# Substitutions in a minibinder against a GntR family regulator

One leucine of the target sits near the start of a helix, just beyond a loop of serines and acidic residues. It belongs to a DNA-binding GntR family transcriptional regulator from Actinomycetes, which here faces a 66-residue minibinder. All structures and binding outcomes below are computed, not measured.

Target: MSVPRALDRLEQGGQLAERTYEAVKSAILVNRLPPGTPLSVPELARQLGVSRSPVREAVQRLIYDGLATHAPNRGAEVSRVDIDDLRQLYLVREQLEGLAARLATEHLDADSLAGLREILAEHEAALATSSGEDILAHIDLDRRFHRTLRELAANPHLTAALEPMAGRSHFALHSLWRSPDAPRLALDEHRQIVEAMVAGDPELAAEAARRHIARLRTRLSQAKPLSPDPVGRRRRTNGPSVR

Starting binder: SLDFDLFNDEDFDEFAEILHRILVAFAGIDISEEEFERRMEEFRDEAIRRGQTRDQLIINFLYSLP

Predicted starting complex, target first:
């Protein structure tokens, strides 16, 4: 005999879309839903036993964040990786993250500085505990660092431009963090940005941020291309192969 | 961000149910609801003991799945 589903309360309270969004996002970020995975609103609504409206809302948020894309006649799917597209995206991201660091320097205070330093300390601690799971931790730390800068920059147009780029950038980070040196290099680069901000030099902070993104772009260009049949990864029938 | 409380039983149960259904629907995992819930609860208990964040709990749990 089934107990009444907890999800009935979520749907009645209007929170189901937010909970669904976060769960799908988490699964995407750890590659449990790999690039190209169909995100069928009817199927998920059926599995959850709820109406389609809150599920559709969640998927729309994933698309806004760059974690999913709308494919004509096929609905939504987890965003695909295209290395040339990512390199072009990083050229734009370079300039915008520079602006974010400049503006963030102008708004830096004790609380926001403490927050940035906490992220750097977590990053240093993660380097001390080497494991196969460090990649996911480093992706999270990178995302939080840049998000903190964007929030401190306090420019809604800049946030709107960068948020979708952050989602798509997550797919590149699985390849980038496989290099043994990459996590240490990123930490040093993040420290240079914070040091410039502490010095009260917005142009230096902008330059440090641009340099950091340019170095990530260079590392991405040097990363091994995804193969059509990567070791330990399940192949998706409806996704293009990336070489 | 997500508005559930790691230590609130209703929020945790709701998130666990949604996550299970997403993985069944989209990733094709073959794990019973009972086993999924038991493993989620083990990871919740560990997260509480170690002072892990909600995101750390979710990442560690998802990584642990077959």
């Amino acid at each position: 005999m089934s107990v009444p589903r907890a999800l009935d309360r979520l749907e009645q309270g209007g929170q189901l879309a937010e909970r669904t969004y976060e769960a799908v996002k988490s699964a995407i970020l750890v590659n449990r839903l790999p690039p190209g995975t169909p995100l069928s609103v009817p199927e998920l609504a059926r599995q959850l036993g709820v109406s389609r409206s809150p599920v559709r809302e969640a998927v729309q948020r994933l698309i806004y964040d760059g974690l999913a894309t709308h494919a004509p006649n096929r609905g939504a799917e987890v965003s695909r990786v295209d290395i040339d597209d990512l390199r072009q995206l990083y050229l734009v991201r370079e300039q915008l993250e520079g602006l974010a660091a400049r503006l963030a320097t102008e708004h830096l205070d004790a609380d926001s500085l403490a927050g940035l330093r906490e992220i750097l300390a977590e990053h240093e601690a993660a380097l001390a505990t080497s494991s196969g799971e460090d990649i996911l931790a480093h992706i999270d730390l990178d995302r939080r660092f840049h998000r903190t800068l964007r929030e401190l920059a306090a420019n809604p147009h800049l946030t709107a431009a960068l948020e979708p780029m952050a989602g798509r950038s997550h797919f590149a980070l699985h390849s980038l963090w496989r290099s043994p040196d990459a996590p240490r290099l990123a930490l040093d680069e993040h420290r240079q940005i914070v040091e410039a901000m502490v010095a009260g030099d917005p142009e230096l902070a902008a330059e440090a941020a641009r340099r950091h993104i340019a170095r990530l772009r260079t590392r991405l260009s040097q990363a091994k291309p995804l193969s059509p049949d990567p070791v330990g990864r399940r192949r998706r029938t409806n996704g293009p192969s990336v070489r | 961000s997500l508005d559930f409380d790691l230590f609130n039983d209703e929020d945790f149960d709701e998130f666990a149910e949604i996550l299970h259904r997403i993985l069944v629907a989209f990733a094709g995992i073959d794990i019973s609801e009972e086993e999924f819930e038991r493993r989620m609860e083990e990871f919740r208990d560990e997260a509480i003991r170690r002072g892990q964040t909600r995101d750390q709990l979710i990442i560690n749990f998802l990584y642990s799945l077959p």

Each trial alters the parent sequence, meaning the best binder so far, and is compared with it. The starting binder has no reliable pose, so its residues have no known contacts.

## Trial 1: E10Y/L19K/L65F

Does E10Y/L19K/L65F, in the binder's first helix and tail, hurt or help predicted binding?

It hurts. No dependable pose emerges, so contacts cannot say why.

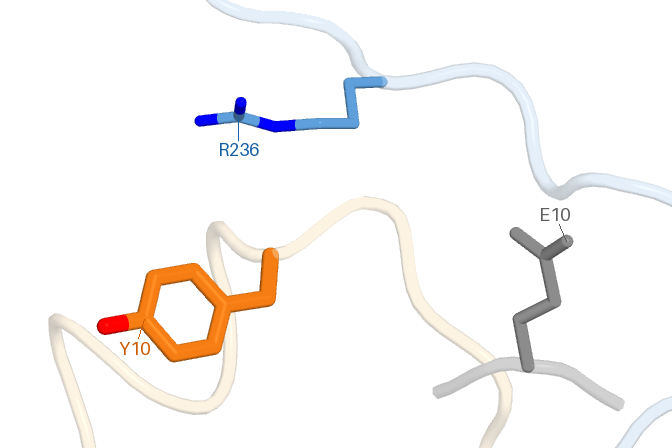
E10Y near target Arg236, with the old side chain gray, the new one orange and target residues blue. Dashes in these pictures mark polar contacts in a single prediction; the text follows the consensus of the predictions, so the two can differ.

## Trial 2: I22F/L65M

What is the predicted effect on binding of I22F/L65M, also in the first helix and tail?

Neutral. Phe22 rests against target Leu89, Val92, Ala161 and Met165, and the Met65 backbone hydrogen-bonds to target His157. These contacts bring no clear gain, and the parent stays.

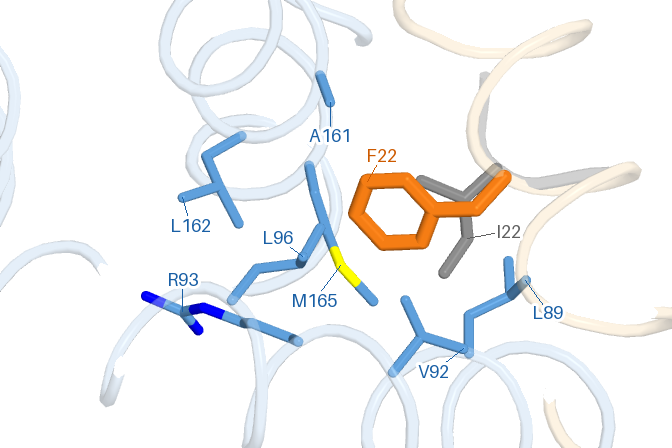
I22F with target Leu89, Val92, Ala161 and Met165.

## Trial 3: E14S/F15Q/I59D

E14S/F15Q/I59D puts polar residues in the first and third helices. Is it predicted to bind better, worse or the same?

Worse. The pose remains uncertain, leaving the cause open.

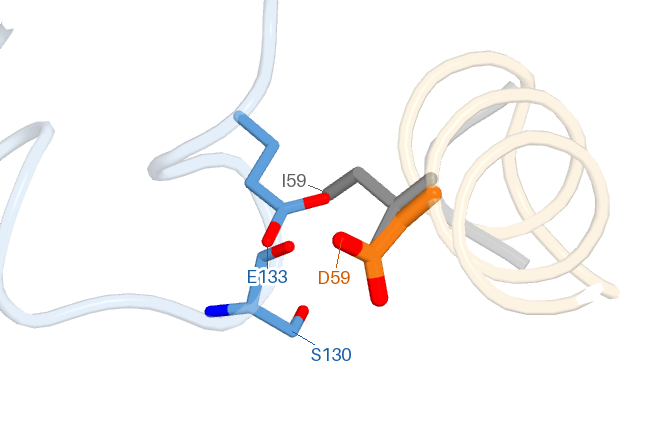
I59D with target Ser130 and Glu133.

## Trial 4: E10I/E17L/V24L

What does E10I/E17L/V24L, which makes the first helix more hydrophobic, do to predicted affinity?

It reduces it. The added hydrophobic surface yields no credible placement to interpret.

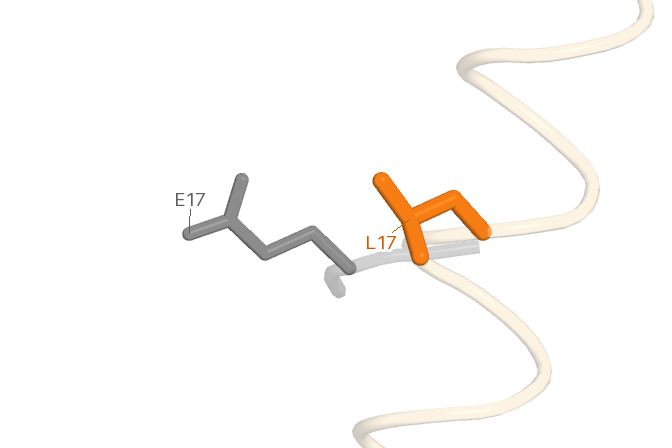
E17L, with no target residue close enough to draw.

## Trial 5: I18Y/R21M/A25L

Does I18Y/R21M/A25L, along one face of the first helix, hurt or help modelled binding?

It hurts. Again there is no trustworthy pose to explain the loss.

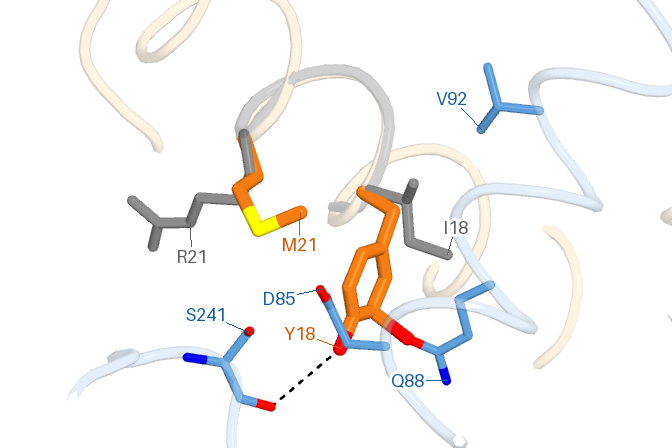
I18Y/R21M with target Asp85, Gln88, Val92 and Ser241.

## Trial 6: E14S/E17L

What is the expected effect on binding of E14S/E17L, which removes two first-helix charges?

Neutral. Neither new residue touches the target consistently, and the starting binder remains the parent.

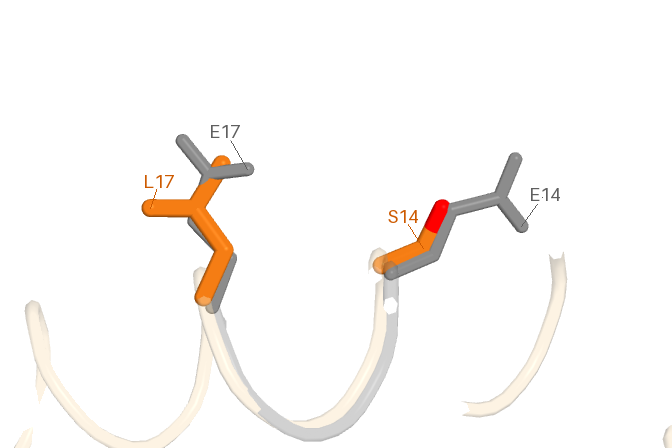
E14S/E17L, with no target residue close enough to draw.

## Trial 7: E14S/I59N/Y63R

Is E14S/I59N/Y63R, with two substitutions in the third helix, predicted to be better, worse or the same?

Far better, and it becomes the parent sequence. Asn59 hydrogen-bonds to target Asp134 and the Glu133 backbone, and lies against Leu136. Arg63 forms a salt bridge with target Glu133, while Ser14 touches target Leu10.

A neutral amide and a positive charge plausibly suit this acidic loop. E14S brought no gain in its earlier combinations, which points toward the other two, though neither is isolated.

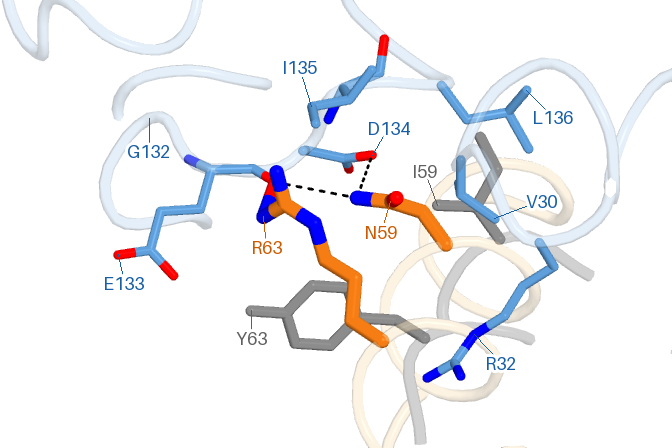
I59N/Y63R with target Glu133, Asp134 and Leu136.

## Trial 8: E17K/N59D/L62A

Binder Glu17 pairs with target Arg5, Asn59 bonds to the acidic loop, and Leu62 contacts target Ser26 and Val30. What does E17K/N59D/L62A do to predicted affinity?

It reduces it sharply, and the pose is no longer reliable. Each substitution could contribute: Lys17 may repel target Arg5, Asp59 may repel the loop, and Ala62 offers less packing surface.

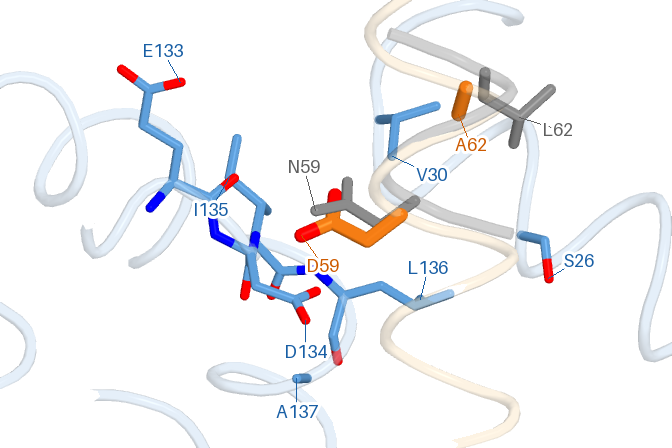
N59D/L62A with target Ser26, Val30, Glu133 and Asp134.

## Trial 9: E37R/D55Y

Binder Glu37, in the second helix, has no lasting contact, and Asp55, in the third, lies near target Asp140. Does E37R/D55Y hurt or help predicted binding?

It helps greatly, and both substitutions carry forward. Tyr55 packs against target Leu136, Ala137 and Asp140, while Arg37 stays out of steady contact. Binder Arg50 also gains a hydrogen bond to the target's Ser130 backbone.

Replacing a repulsive charge with a broad ring is the likelier cause, although Arg37 could help through overall charge.

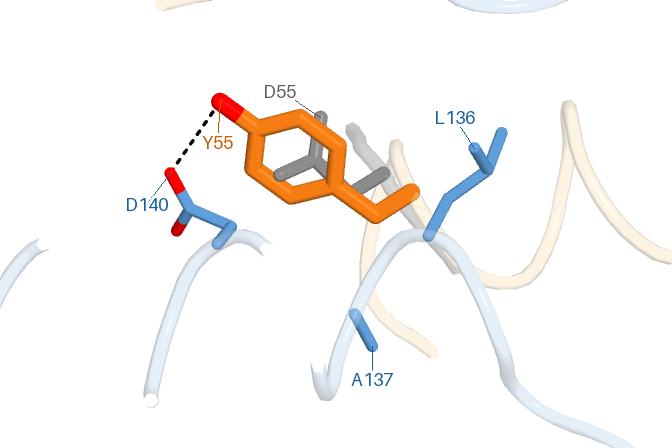
D55Y with target Leu136, Ala137 and Asp140.

## Trial 10: L19M/R50H/R63K

Binder Leu19 touches target Ala23, Arg50 bonds to target Ser130, and Arg63 pairs with target Glu133. What is the computed effect of L19M/R50H/R63K on binding?

Neutral, so the parent stays. Met19 and Lys63 preserve those contacts, while His50 only grazes target Thr129. The Ser130 bond appears dispensable.

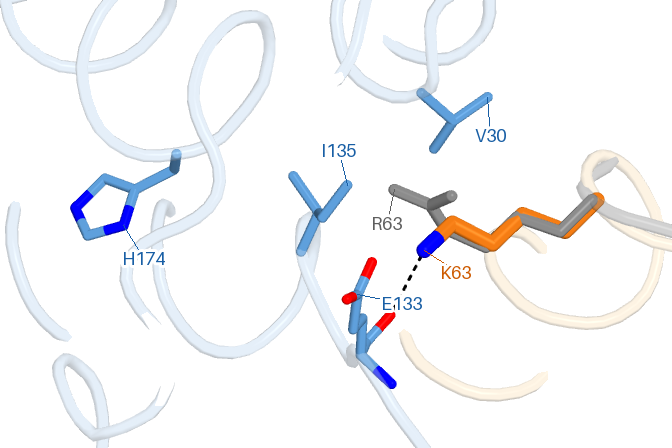
R63K with target Val30, Glu133, Ile135 and His174.

## Trial 11: F26V/R63K

Binder Phe26, in the first helix, lies against target Leu33, Leu39, Ser40 and Leu44, and Arg63 pairs with target Glu133. Is F26V/R63K predicted to be better, worse or the same?

About the same, and it is not kept. Val26 still reaches target Leu33 and Leu44, and Lys63 holds the salt bridge. A smaller hydrophobic side chain seems sufficient at 26.

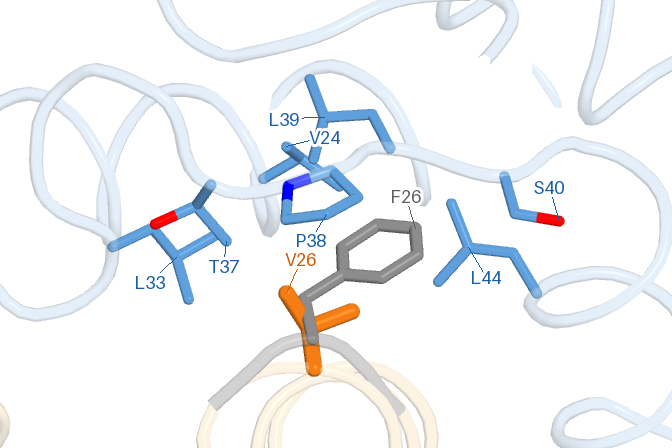
F26V with target Leu33, Leu39, Ser40 and Leu44.

## Trial 12: E17Y/N59D

Binder Glu17 pairs with target Arg5, and Asn59 bonds to the backbone of target Glu133, Ile135 and Leu136. What does E17Y/N59D do to expected affinity?

It reduces it severely. The binder adopts another pose, with Asp59 against target Leu99 and Leu103 and Tyr17 making no stable contact. Aspartate lacks asparagine's side-chain donor and probably repels the acidic loop, but the lost salt bridge may also matter.

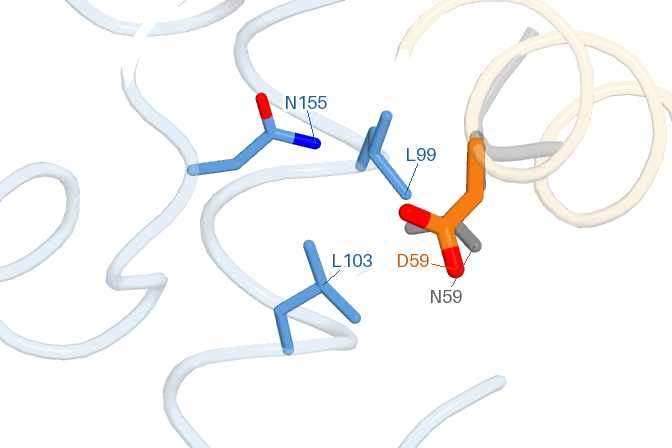
N59D with target Leu99, Leu103 and Asn155.

## Trial 13: Y55D/L62K

Binder Tyr55 covers target Leu136, Ala137 and Asp140, and Leu62 contacts target Ser26, Val30 and Arg32. Does Y55D/L62K hurt or help modelled binding?

It hurts badly, leaving no dependable pose. Asp55 presumably restores the repulsion from target Asp140. An earlier parent docked despite Asp55, so a positive Lys62 near target Val30 and Arg32 is also suspect.

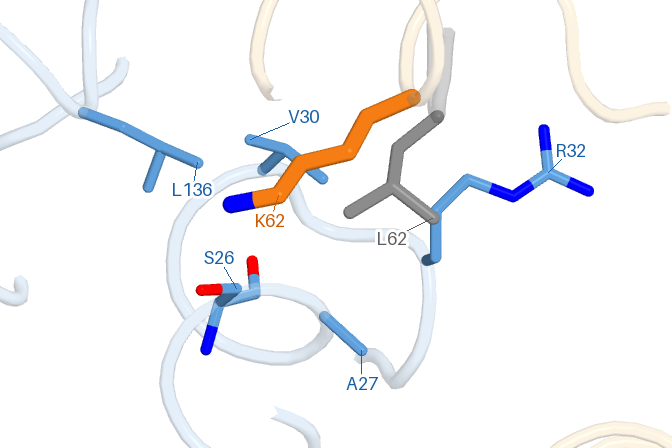
L62K with target Ser26, Val30 and Arg32.

## Trial 14: F26Y/R50N/N60D

Binder Phe26 sits among target Leu33, Leu39 and Leu44, Arg50 bonds to target Ser130, and Asn60 brushes target Ser131. What is the predicted effect of F26Y/R50N/N60D on binding?

Strongly negative. Tyr26 contacts target Leu33, Thr37 and Leu44, Asn50 disengages, and Asp60 still brushes target Ser131. Since His50 was tolerated, likelier causes are a hydroxyl among leucines or another negative charge near the acidic loop.

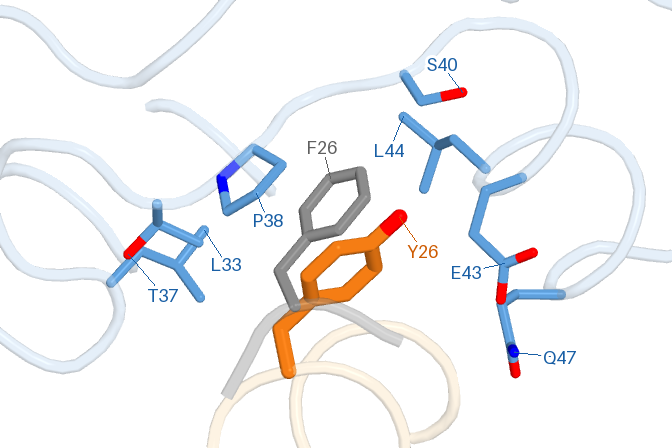
F26Y with target Leu33, Thr37 and Leu44.

## Trial 15: L19V/R50Q/G51E

Binder Leu19 touches target Ala23, Arg50 bonds to target Ser130, and Gly51, in a loop, skims target Thr129. Is L19V/R50Q/G51E expected to bind better, worse or the same?

Worse. Val19 keeps its contact, but Gln50 and Glu51 make no steady ones, and binder Phe15 leaves target Glu22 and Ala23. Losing glycine may strain the turn, though the contacts single out no cause.

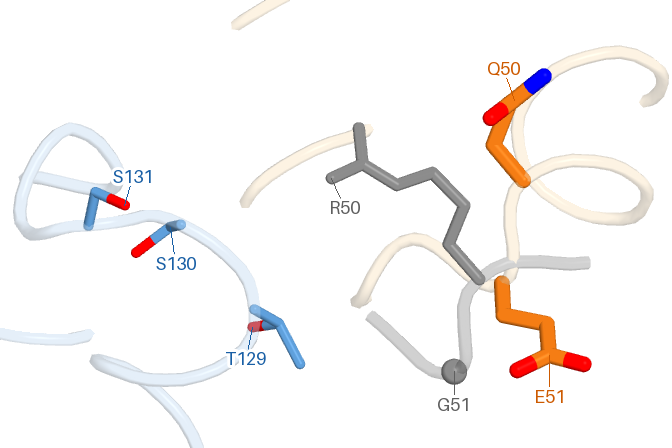
R50Q/G51E with target Thr129, Ser130 and Ser131.

## Trial 16: I22L/Y55N

Binder Ile22 nestles against target Ala23, Val24 and Leu44, and Tyr55 against target Leu136, Ala137 and Asp140. What does I22L/Y55N do to computed affinity?

It reduces it greatly, and no reliable pose remains. Asn55 is neutral, so the ring's packing probably matters beyond removing a charge. Leucine's different branching at 22 could also contribute.

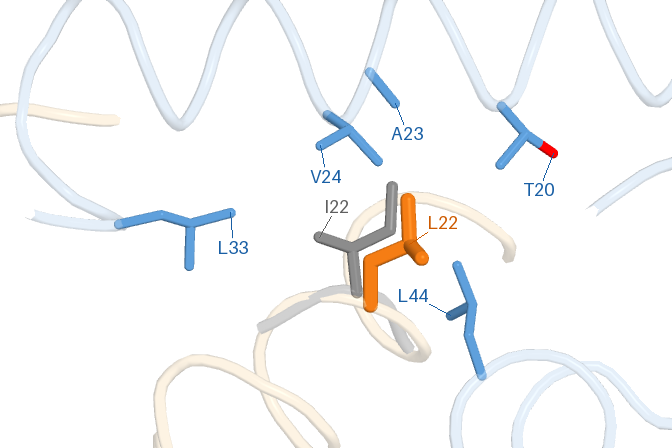
I22L with target Ala23, Val24 and Leu44.

## Trial 17: D3L/E10M/N59E

Binder Asp3 lies near target Glu18, Glu10 grazes target Arg9, and Asn59 bonds to the target backbone around Glu133. Does D3L/E10M/N59E hurt or help predicted binding?

It hurts considerably. Leu3 makes no lasting contact, and Met10 rests on target Arg9. Glu59 still forms backbone hydrogen bonds but brings its charge close to target Glu133. Repulsion is a reasonable inference, since every variant with an acid at 59 has fared worse, albeit alongside other substitutions.

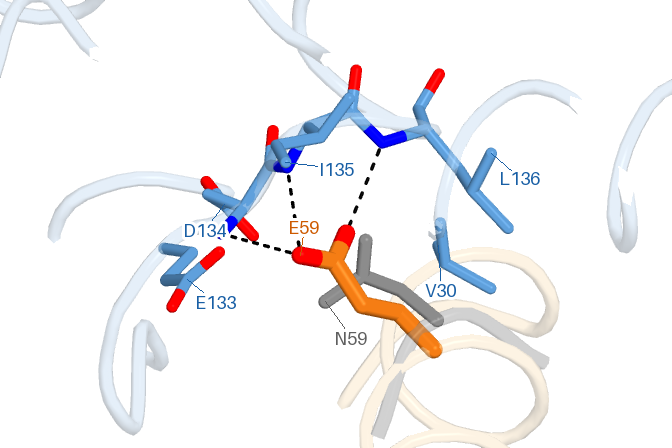
N59E with target Glu133, Asp134, Ile135 and Leu136.

## Trial 18: Y55S/R63K

Binder Tyr55 lies on target Leu136, Ala137 and Asp140, and Arg63 pairs with target Glu133. What is the modelled effect of Y55S/R63K on binding?

Strongly negative. The binder shifts, leaving Ser55 faintly touching target Leu99, Arg102 and Arg210, and Lys63 grazing target Asn155. Lys63 was tolerated in trials 10 and 11, so losing the ring is the probable cause.

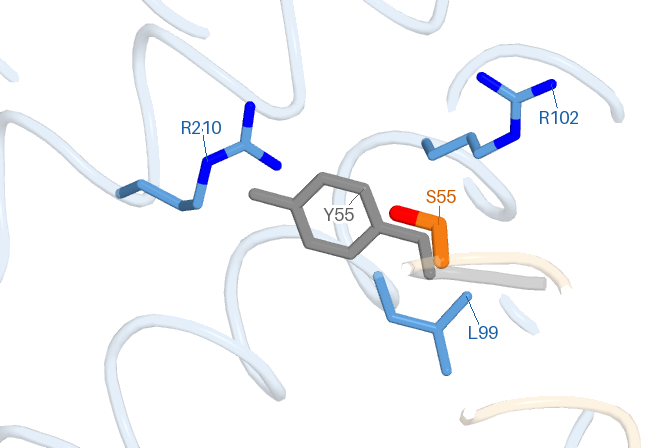
Y55S with target Leu99, Arg102 and Arg210.

## The resulting design

The best design is E14S/E37R/D55Y/I59N/Y63R, from trial 9. It has a confidently modelled interface and is predicted to bind far better than the start.

Final binder: SLDFDLFNDEDFDSFAEILHRILVAFAGIDISEEEFRRRMEEFRDEAIRRGQTRYQLINNFLRSLP

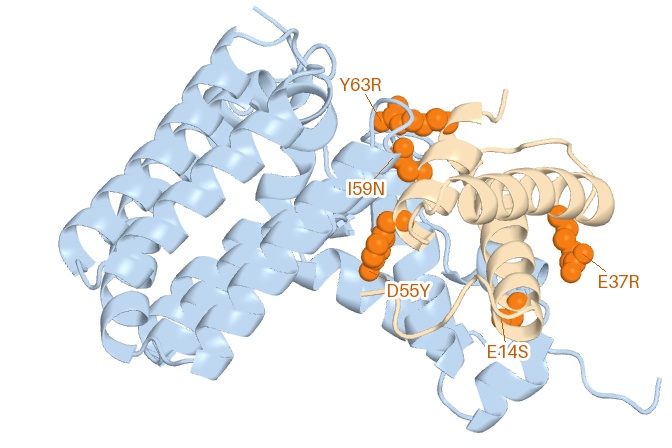
The final complex, with the target pale blue, the binder pale orange and side chains that differ from the start as orange spheres.

## What this target wants

The predictions favor a third helix that complements target Leu136 and the acidic loop before it. Binder position 55 suits a large ring such as tyrosine, 59 a neutral hydrogen-bonding amide, and 63 either arginine or lysine facing target Glu133. Binder Gln56 adds hydrogen bonds to target Thr129 and Asp134, and Leu62 packs against target Val30.

On the first helix, the modelled interface uses hydrophobic residues at 18, 22 and 26 against target Leu7, Val24, Leu33, Leu44 and Leu48, with Glu17 paired to target Arg5. Valine can serve at 26.

The predictions disfavor acids at 59 and small polar or acidic residues at 55. Evidence against alanine or lysine at 62, tyrosine at 26 and replacing Glu17 is weaker, because each accompanies another plausible cause of loss.